# Mutating a minibinder against a Clostridium GIY-YIG nuclease family protein

The target is a GIY-YIG nuclease family protein from Clostridium.

Target sequence, possibly one domain of the protein: MSYIYCIKDKSTDKVLYVGQSKNADRRKQEHFRDIKNKKHKIKQLNKYSVEELDFKVLLELKTDNSLVKAIAELMCIDLLHPLNKCLIQGFRAGTVTFARTGNKEFCTDVINLIKKHFT

Starting binder sequence: MSEKEKLIKSAEEMIKKLEEKSKGASKEEIKKNSKDMLFDVAKKAKEVLKDPDEVLAFVLKTAMKVGRNAKKRGVDPMEAVIIPATNFFNKDFR

Modelled complex:
Amino acid sequence: MSYIYCIKDKSTDKVLYVGQSKNADRRKQEHFRDIKNKKHKIKQLNKYSVEELDFKVLLELKTDNSLVKAIAELMCIDLLHPLNKCLIQGFRAGTVTFARTGNKEFCTDVINLIKKHFT
Amino acid sequence: MSEKEKLIKSAEEMIKKLEEKSKGASKEEIKKNSKDMLFDVAKKAKEVLKDPDEVLAFVLKTAMKVGRNAKKRGVDPMEAVIIPATNFFNKDFR
């Protein structure tokens, strides 16, 4: 089971980060440690104290289908508009796997959709 | 006109109607209409498209358009689109 989670600014309710993990609690601890120590890869998050941030599970993903997981993450990234480009890279890896194993025309359409939304 | 072309045009018309109905609608109406439209498109796509991957792509493209409309109107896209679409994908593409 995988989880899609977010980190929010408590005061604005703005979504700052979206991620996917099988262990959301561990990822929360890693994110907040990195932010506290000013070492987070998303430099804009380092401006926050951890007390200003909220961590929330958005979706439980009960499927084993990697494409469904990638699409749920894409929808969250596109529609919630977080700061992190790293989730875009994770989705691109899933899209490449899908393109290699799926219908080429469909994979091209999905890749073009991603390019429109993340460029 | 092929069945696939009819599906595409029908979905485009449904999106335009959703956008127009949203201009004077409450947030709860937009949320409900967004979910209903997504369900209707998903059902039609399954009937017309034989390839499950094509159904998934078509529903995703539709969900993104529906979600942008909801977001434009201040409606939470998690409730309007993301949760319903994910539930459809979990049911049909496990």
């Amino acid at each position: 089971m995988s989880y899609i989670y977010c980190i929010k600014d408590k005061s604005t309710d703005k979504v700052l980060y979206v991620g996917q993990s099988k262990n959301a609690d561990r990822r929360k601890q890693e994110h907040f440690r990195d932010i506290k120590n000013k070492k987070h890869k998303i430099k804009q998050l380092n401006k926050y104290s951890v007390e200003e941030l909220d961590f929330k599970v958005l979706l439980e993903l009960k499927t084993d289908n990697s494409l469904v997981k990638a699409i749920a993450e894409l929808m969250c990234i596109d529609l919630l508009h977080p700061l992190n480009k790293c989730l875009i890279q994770g989705f691109r890896a899933g899209t490449v796997t899908f393109a290699r194993t799926g219908n080429k025309e469909f994979c091209t359409d999905v890749i073009n959709l991603i390019k429109k939304h993340f460029t | 006109m092929s069945e696939k072309e009819k599906l595409i045009k029908s979905a485009e018309e449904m999106i335009k109607k959703l956008e127009e109905k949203s201009k004077g609608a409450s947030k709860e109406e937009i949320k409900k209409n967004s979910k209903d439209m997504l369900f209707d498109v998903a059902k039609k796509a399954k009937e017309v498209l034989k390839d499950p991957d094509e159904v998934l792509a078509f529903v995703l493209k539709t969900a993104m358009k529906v979600g942008r409309n909801a977001k434009k109107r201040g409606v939470d896209p998690m409730e309007a689109v993301i949760i319903p679409a994910t539930n459809f994908f979990n049911k049909d593409f496990r």

All structures here, and all verdicts on how a mutation affects binding, are computed rather than measured.

## Lys61Leu

Lys61, in the binder's third helix, has no steady contact with the target. Replacing it with leucine is predicted to strengthen binding greatly.

The binder shifts, and Leu61 packs against target Ile71, Leu113 and Ile114, a hydrophobic patch that probably suits leucine much better than a charged lysine. Binder Asp53 gains contacts with target Thr63, Asn65 and Val68, while binder Leu56 leaves target Leu67 and Ile71. This variant becomes the incumbent, the design on which mutations are made and against which they are judged until another improves on it.

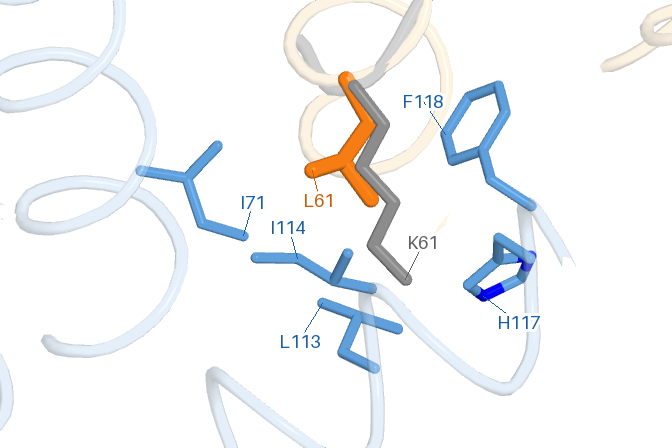
Lys61Leu beside target Ile71, Leu113 and Ile114, with the old side chain in gray, the new one in orange and target residues in blue. These views use one predicted model apiece and draw its polar contacts as dashes; the description keeps to bonds found in a majority of the models.

## Met64Val + Ile82Leu

Binder Met64, in helix 3, rests on target Met75, and binder Ile82, in helix 4, on target Leu80. The double variant is predicted to bind far more weakly and is discarded.

Val64 still meets target Met75, and Leu82 reaches target Cys76 as well as Leu80. These contacts do not explain the loss, and neither mutation can be blamed alone.

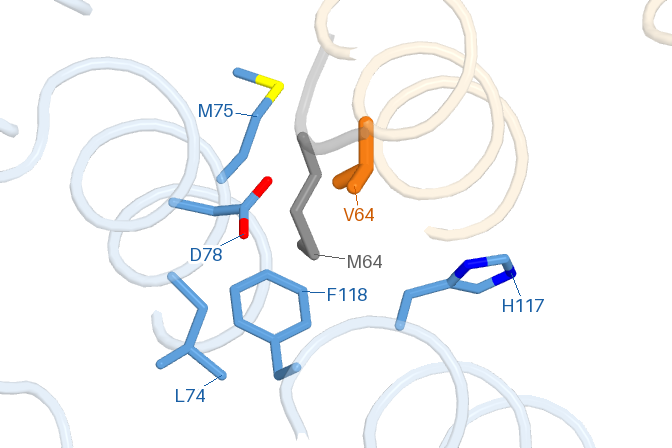
Met64Val with target Leu74, Met75 and Asp78.

## Asp53Thr

In binder helix 3, Asp53 hydrogen-bonds to target Thr63 and lies against Asn65 and Val68. With threonine here, predicted affinity is lower, so aspartate stays.

Thr53 only grazes target Asn65, Val68 and Phe106, and the hydrogen bond is gone. Its short, branched side chain probably cannot reach the target loop as the carboxylate does.

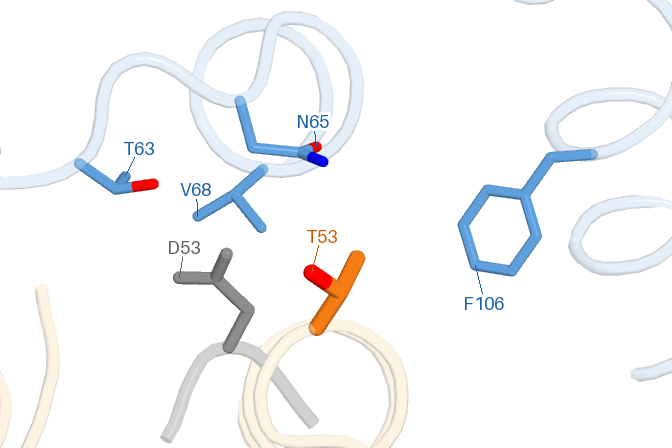
Asp53Thr with target Thr63, Asn65, Val68 and Phe106.

## Thr86Trp

Thr86, in binder helix 4, makes only glancing contact with target Leu58 and Leu59. Tryptophan is predicted to be tolerated, without advantage, and the incumbent stands.

The large ring packs against both leucines, but binder Phe89 loses its contact with target Leu59. One hydrophobic contact may simply replace another.

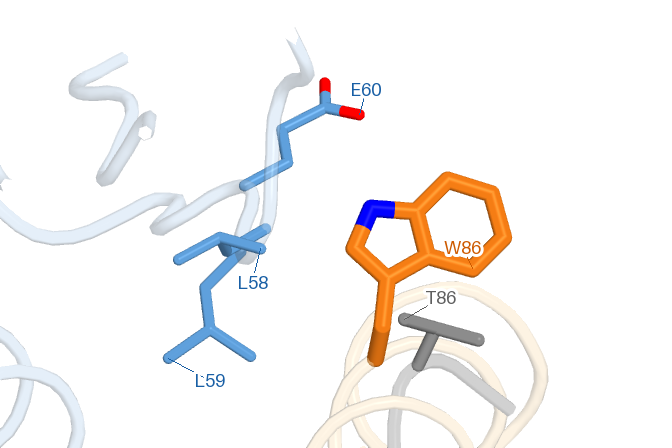
Thr86Trp with target Leu58, Leu59 and Glu60.

## Leu61Ile

Binder Leu61, seated against target Ile71, Leu113 and Ile114, is exchanged for its isomer. Predicted affinity is about the same, and leucine is retained.

Ile61 holds on to target Ile71 and Ile114, while binder Ile8 takes up the contact with target Leu113. In this setting the patch appears to accept either aliphatic shape.

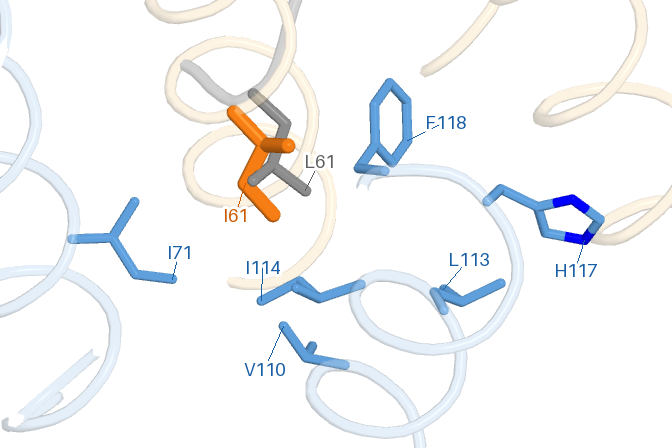
Leu61Ile with target Ile71, Val110, Leu113 and Ile114.

## Ile8Val

Ile8, in binder helix 1, brushes target Phe118. Shortening it to valine is predicted to be harmless, though no gain, and is not carried forward.

Val8 has no steady target contact, which suggests that the light touch on Phe118 contributes little.

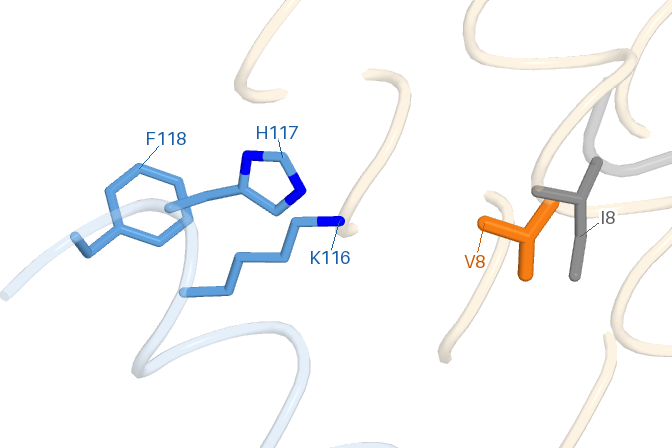
Ile8Val with target Lys116, His117 and Phe118.

## Gly67Ala + Pro77Ile

Gly67, in binder helix 3, just reaches target Leu79, and Pro77, in binder helix 4, packs against the same residue. Together the mutations are predicted to be severely damaging, and the incumbent remains.

No reliable bound arrangement emerges, so there are no new contacts to interpret. An added methyl group at position 67 might crowd the binder's helices, or losing proline might alter helix 4, but this variant cannot separate the two.

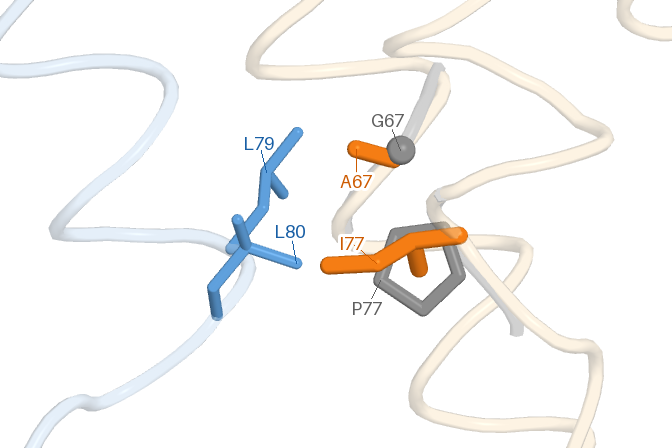
Gly67Ala + Pro77Ile with target Leu79 and Leu80.

## Ile8Asp + Glu12Gln

Both positions lie in binder helix 1, where Ile8 skims target Phe118 and Glu12 has no steady partner on the target. The variant is predicted to bind about as tightly as the incumbent and is set aside.

Asp8 forms a salt bridge with target Lys116, which Gln12 touches lightly, while binder Arg94 loses target Lys62. The new charge pair may be too exposed to water to add much.

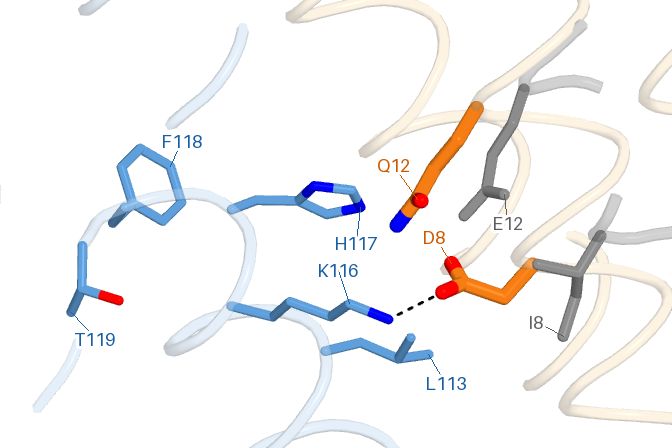
Ile8Asp + Glu12Gln with target Leu113, Lys116 and Phe118.

## Met64Phe + Asn90Asp

Binder Met64 contacts target Met75, and Asn90, in a binder loop, lies against target Glu60 and hydrogen-bonds to its backbone. This pair leaves predicted affinity essentially unchanged and is not adopted.

Phe64 spreads across target Leu74, Met75, Asp78 and Phe118, whereas Asp90 loses steady contact. Position 64 seems to have room for a large nonpolar group, although a gain there could be masking a loss at position 90.

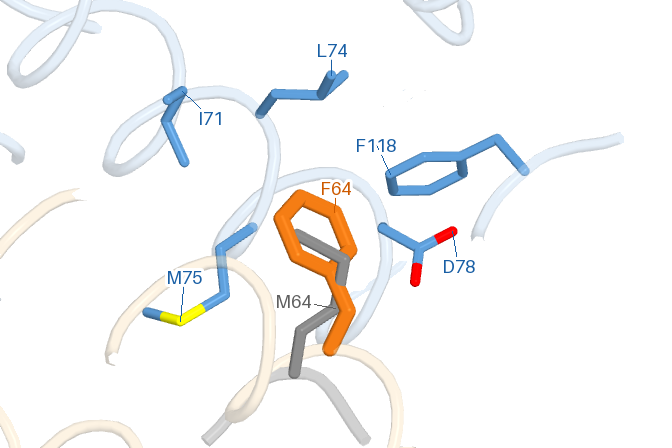
Met64Phe with target Leu74, Met75, Asp78 and Phe118.

## Pro77Ile + Asn90Arg

Binder Pro77 sits against target Leu79, and binder Asn90 bonds to the backbone of target Glu60. The two mutations are predicted to be tolerated but do not displace the incumbent.

Ile77 contacts target Leu79 and Leu80, and Arg90 finds no steady partner, so the bond to Glu60 again looks dispensable. Because Pro77Ile is accepted here, Gly67Ala becomes the likelier cause of the earlier loss, though it has not been tested alone.

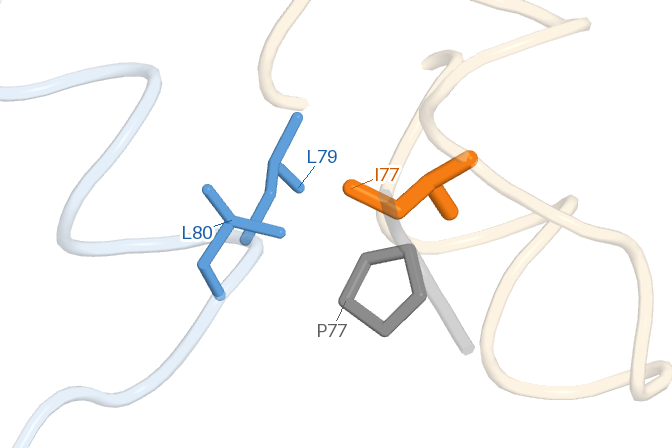
Pro77Ile with target Leu79 and Leu80.

## Leu61Arg

Arginine replaces binder Leu61, which contacts target Ile71, Leu113 and Ile114. The mutation is predicted to weaken binding sharply and is rejected.

Arg61 leaves the patch and merely grazes target Glu105 and Phe106. The binder shifts, its Asp53 loses its contacts, and its Leu56 returns to target Leu67 and Ile71, as in the starting design. Lysine and arginine thus behave alike at position 61, probably because burying a charge among these nonpolar residues is costly.

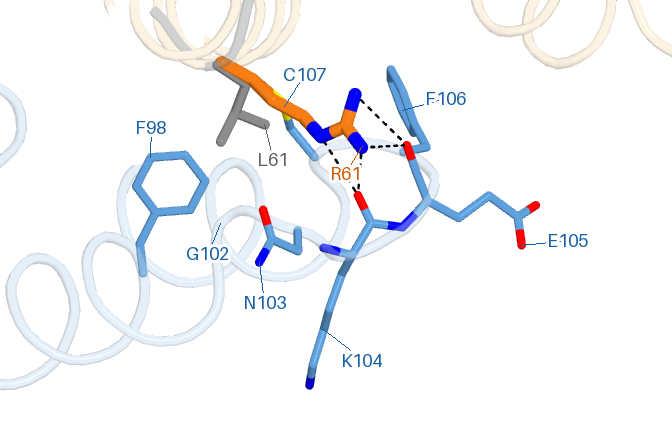
Leu61Arg with target Asn103, Glu105 and Phe106.

## Leu49Tyr

Leu49 lies in a binder loop and makes no steady contact with the target. With tyrosine in its place, predicted affinity is higher, and the variant becomes the incumbent.

Tyr49 packs against target Phe106. In binder helix 1, Lys4 gains salt bridges to target Glu105 and Asp109, and Ile8 meets target Leu113. The longer aromatic side chain plausibly spans a gap that leucine cannot, helping this edge of the binder settle on the target helix.

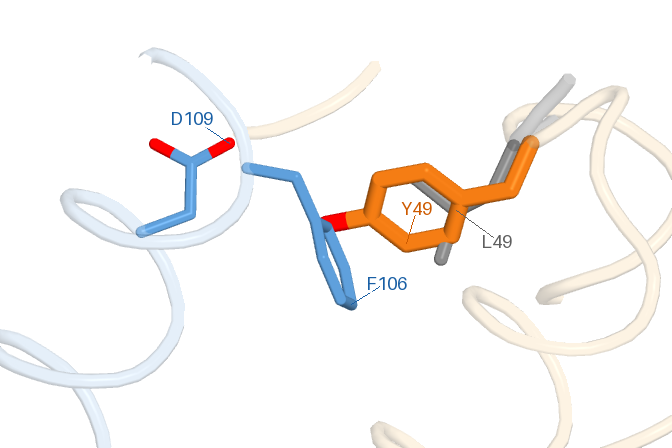
Leu49Tyr with target Phe106 and Asp109.

## Met78Val

Met78, in binder helix 4, lies against target Leu58 and Leu80. Valine is predicted to be harmless but offers no improvement, so methionine stays.

The shorter Val78 keeps only target Leu80, suggesting that the reach to Leu58 matters little.

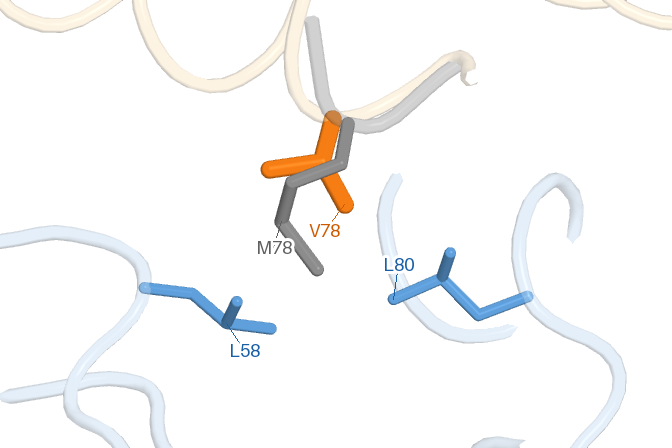
Met78Val with target Leu58 and Leu80.

## Arg68Tyr

Arg68, in binder helix 3, forms a salt bridge with target Asp78 and both hydrogen-bonds to and rests against target His117. The tyrosine variant is predicted to bind about equally well and is not carried forward.

Tyr68 loses these interactions and only brushes target Leu79, so the contacts do not explain the result. Polar interactions near the surface may do little more than repay the cost of shedding water.

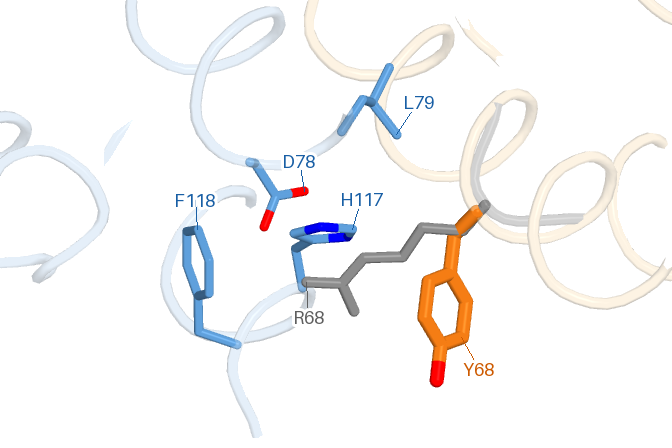
Arg68Tyr with target Asp78, Leu79 and His117.

## Glu54Lys + Ile82Ser

Glu54, in binder helix 3, hydrogen-bonds to target Asn103 and contacts Phe106. In the incumbent, binder Ile82 touches target Leu59, Cys76, Leu79 and Leu80. The combination is predicted to be advantageous, and both mutations enter the incumbent.

Lys54 keeps the hydrogen bond and packs along target Phe98, Asn103 and Phe106. Ser82 has no steady contact, but binder Met78 now reaches target Leu59 and Cys76, perhaps compensating, and binder Asp53 gains a hydrogen bond to target Asn65. Lysine may suit a surface that combines aromatic rings with nearby acidic residues, but the credit belongs to the pair.

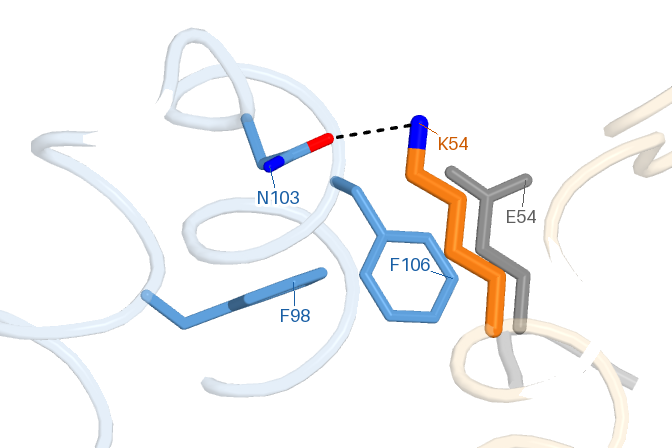
Glu54Lys with target Phe98, Asn103 and Phe106.

## Leu60Tyr + Leu61Ile

These are neighbors in binder helix 3: Leu60 contacts target Ala72 and Met75, and Leu61 contacts target Ile71, Val110, Leu113 and Ile114. The variant's predicted affinity is far lower, and it is discarded.

The binder shifts, placing Tyr60 on target Ile71, Leu74 and Met75 and leaving Ile61 without steady contact. Binder Tyr49 also loses target Phe106. Since Leu61Ile alone is tolerated in an earlier incumbent, the bulky tyrosine is the likelier cause, though the mutations may act together.

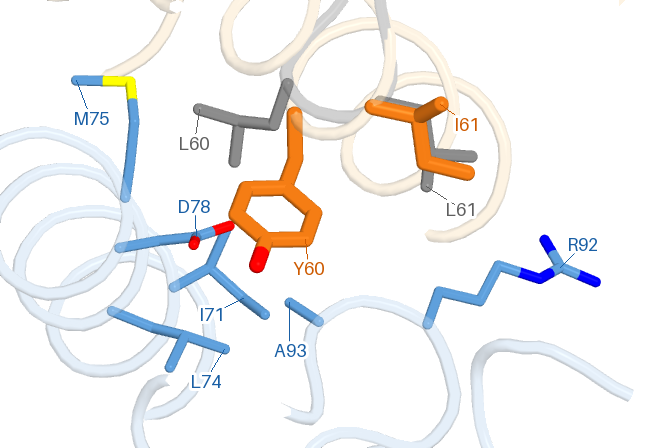
Leu60Tyr + Leu61Ile with target Ile71, Leu74, Met75 and Asp78.

## Tyr49Lys + Lys54Arg

Binder Tyr49 and Lys54 both lie against target Phe106, and Lys54 also engages target Phe98 and Asn103. Changing both is predicted to be very harmful, so the incumbent is kept.

Lys49 has no steady contact. Arg54 retains target Asn103 and Phe106 and adds a salt bridge to Asp109, but loses Phe98, while binder Arg68 loses its hydrogen bonds to target His117. Lost packing on the aromatic residues may outweigh the new charge pair, though each mutation's share is unknown.

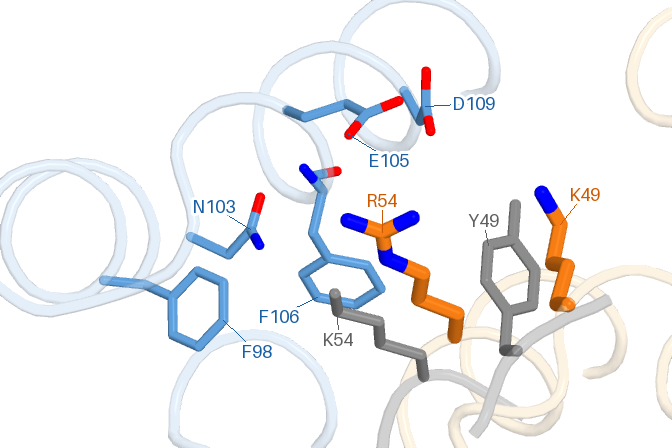
Tyr49Lys + Lys54Arg with target Phe98, Asn103, Phe106 and Asp109.

## Met64Glu

Binder Met64 now nestles among target Ile71, Leu74, Met75 and His117. Glutamate is predicted to weaken binding greatly and is rejected.

The variant cannot be placed on the target with confidence. A likely reason is that the carboxylate would be buried in largely nonpolar surroundings, close to the like charge of target Asp78.

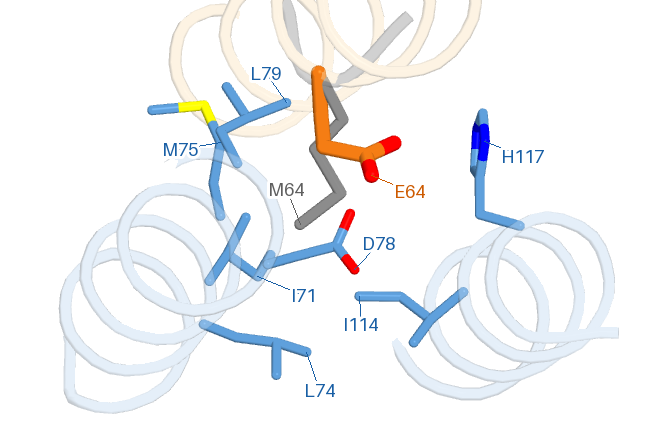
Met64Glu with target Ile71, Leu74, Met75, Asp78 and His117.

## Leu49Tyr + Glu54Lys + Lys61Leu + Ile82Ser

The best design overall carries these four mutations. Its interface is modelled with confidence, and it is predicted to bind far more tightly than the starting binder.

Final binder sequence: MSEKEKLIKSAEEMIKKLEEKSKGASKEEIKKNSKDMLFDVAKKAKEVYKDPDKVLAFVLLTAMKVGRNAKKRGVDPMEAVSIPATNFFNKDFR

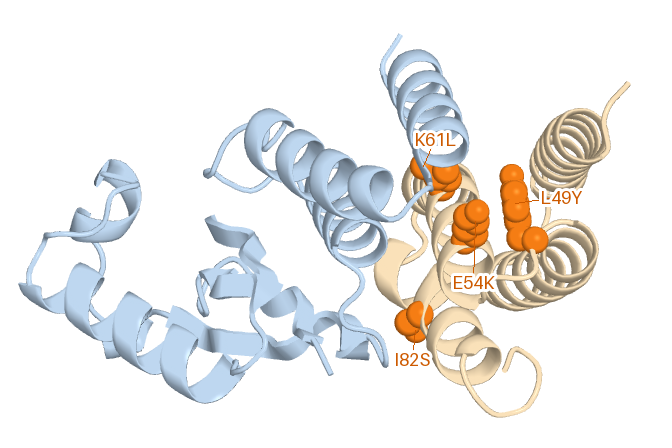
The whole final complex, with the target in pale blue, the binder in pale orange and the side chains that differ from the start as orange spheres.

The predictions favor a nonpolar center on binder helix 3. Leu61 covers target Ile71, Val110, Leu113 and Ile114, and isoleucine can substitute when introduced alone. Beside it, binder Leu60 meets target Ala72 and Met75. Binder position 64 appears to want a large hydrophobic side chain, methionine or phenylalanine, against target Leu74 and Met75.

Around this center, the predictions favor an aromatic residue at binder position 49 against target Phe106, aspartate at 53 to hydrogen-bond with target Thr63 and Asn65, and lysine at 54, tested together with serine at 82. Binder positions 8, 12, 68, 77, 78, 86 and 90 each accept at least one substitution with little predicted effect, so an extra contact or salt bridge does not by itself signal a better design.

The predictions argue most clearly against positive charge at binder position 61, negative charge at 64 and threonine at 53. On the less direct evidence of paired mutations, they also discourage a bulky ring at 60, alanine in place of Gly67, Met64Val + Ile82Leu and Tyr49Lys + Lys54Arg.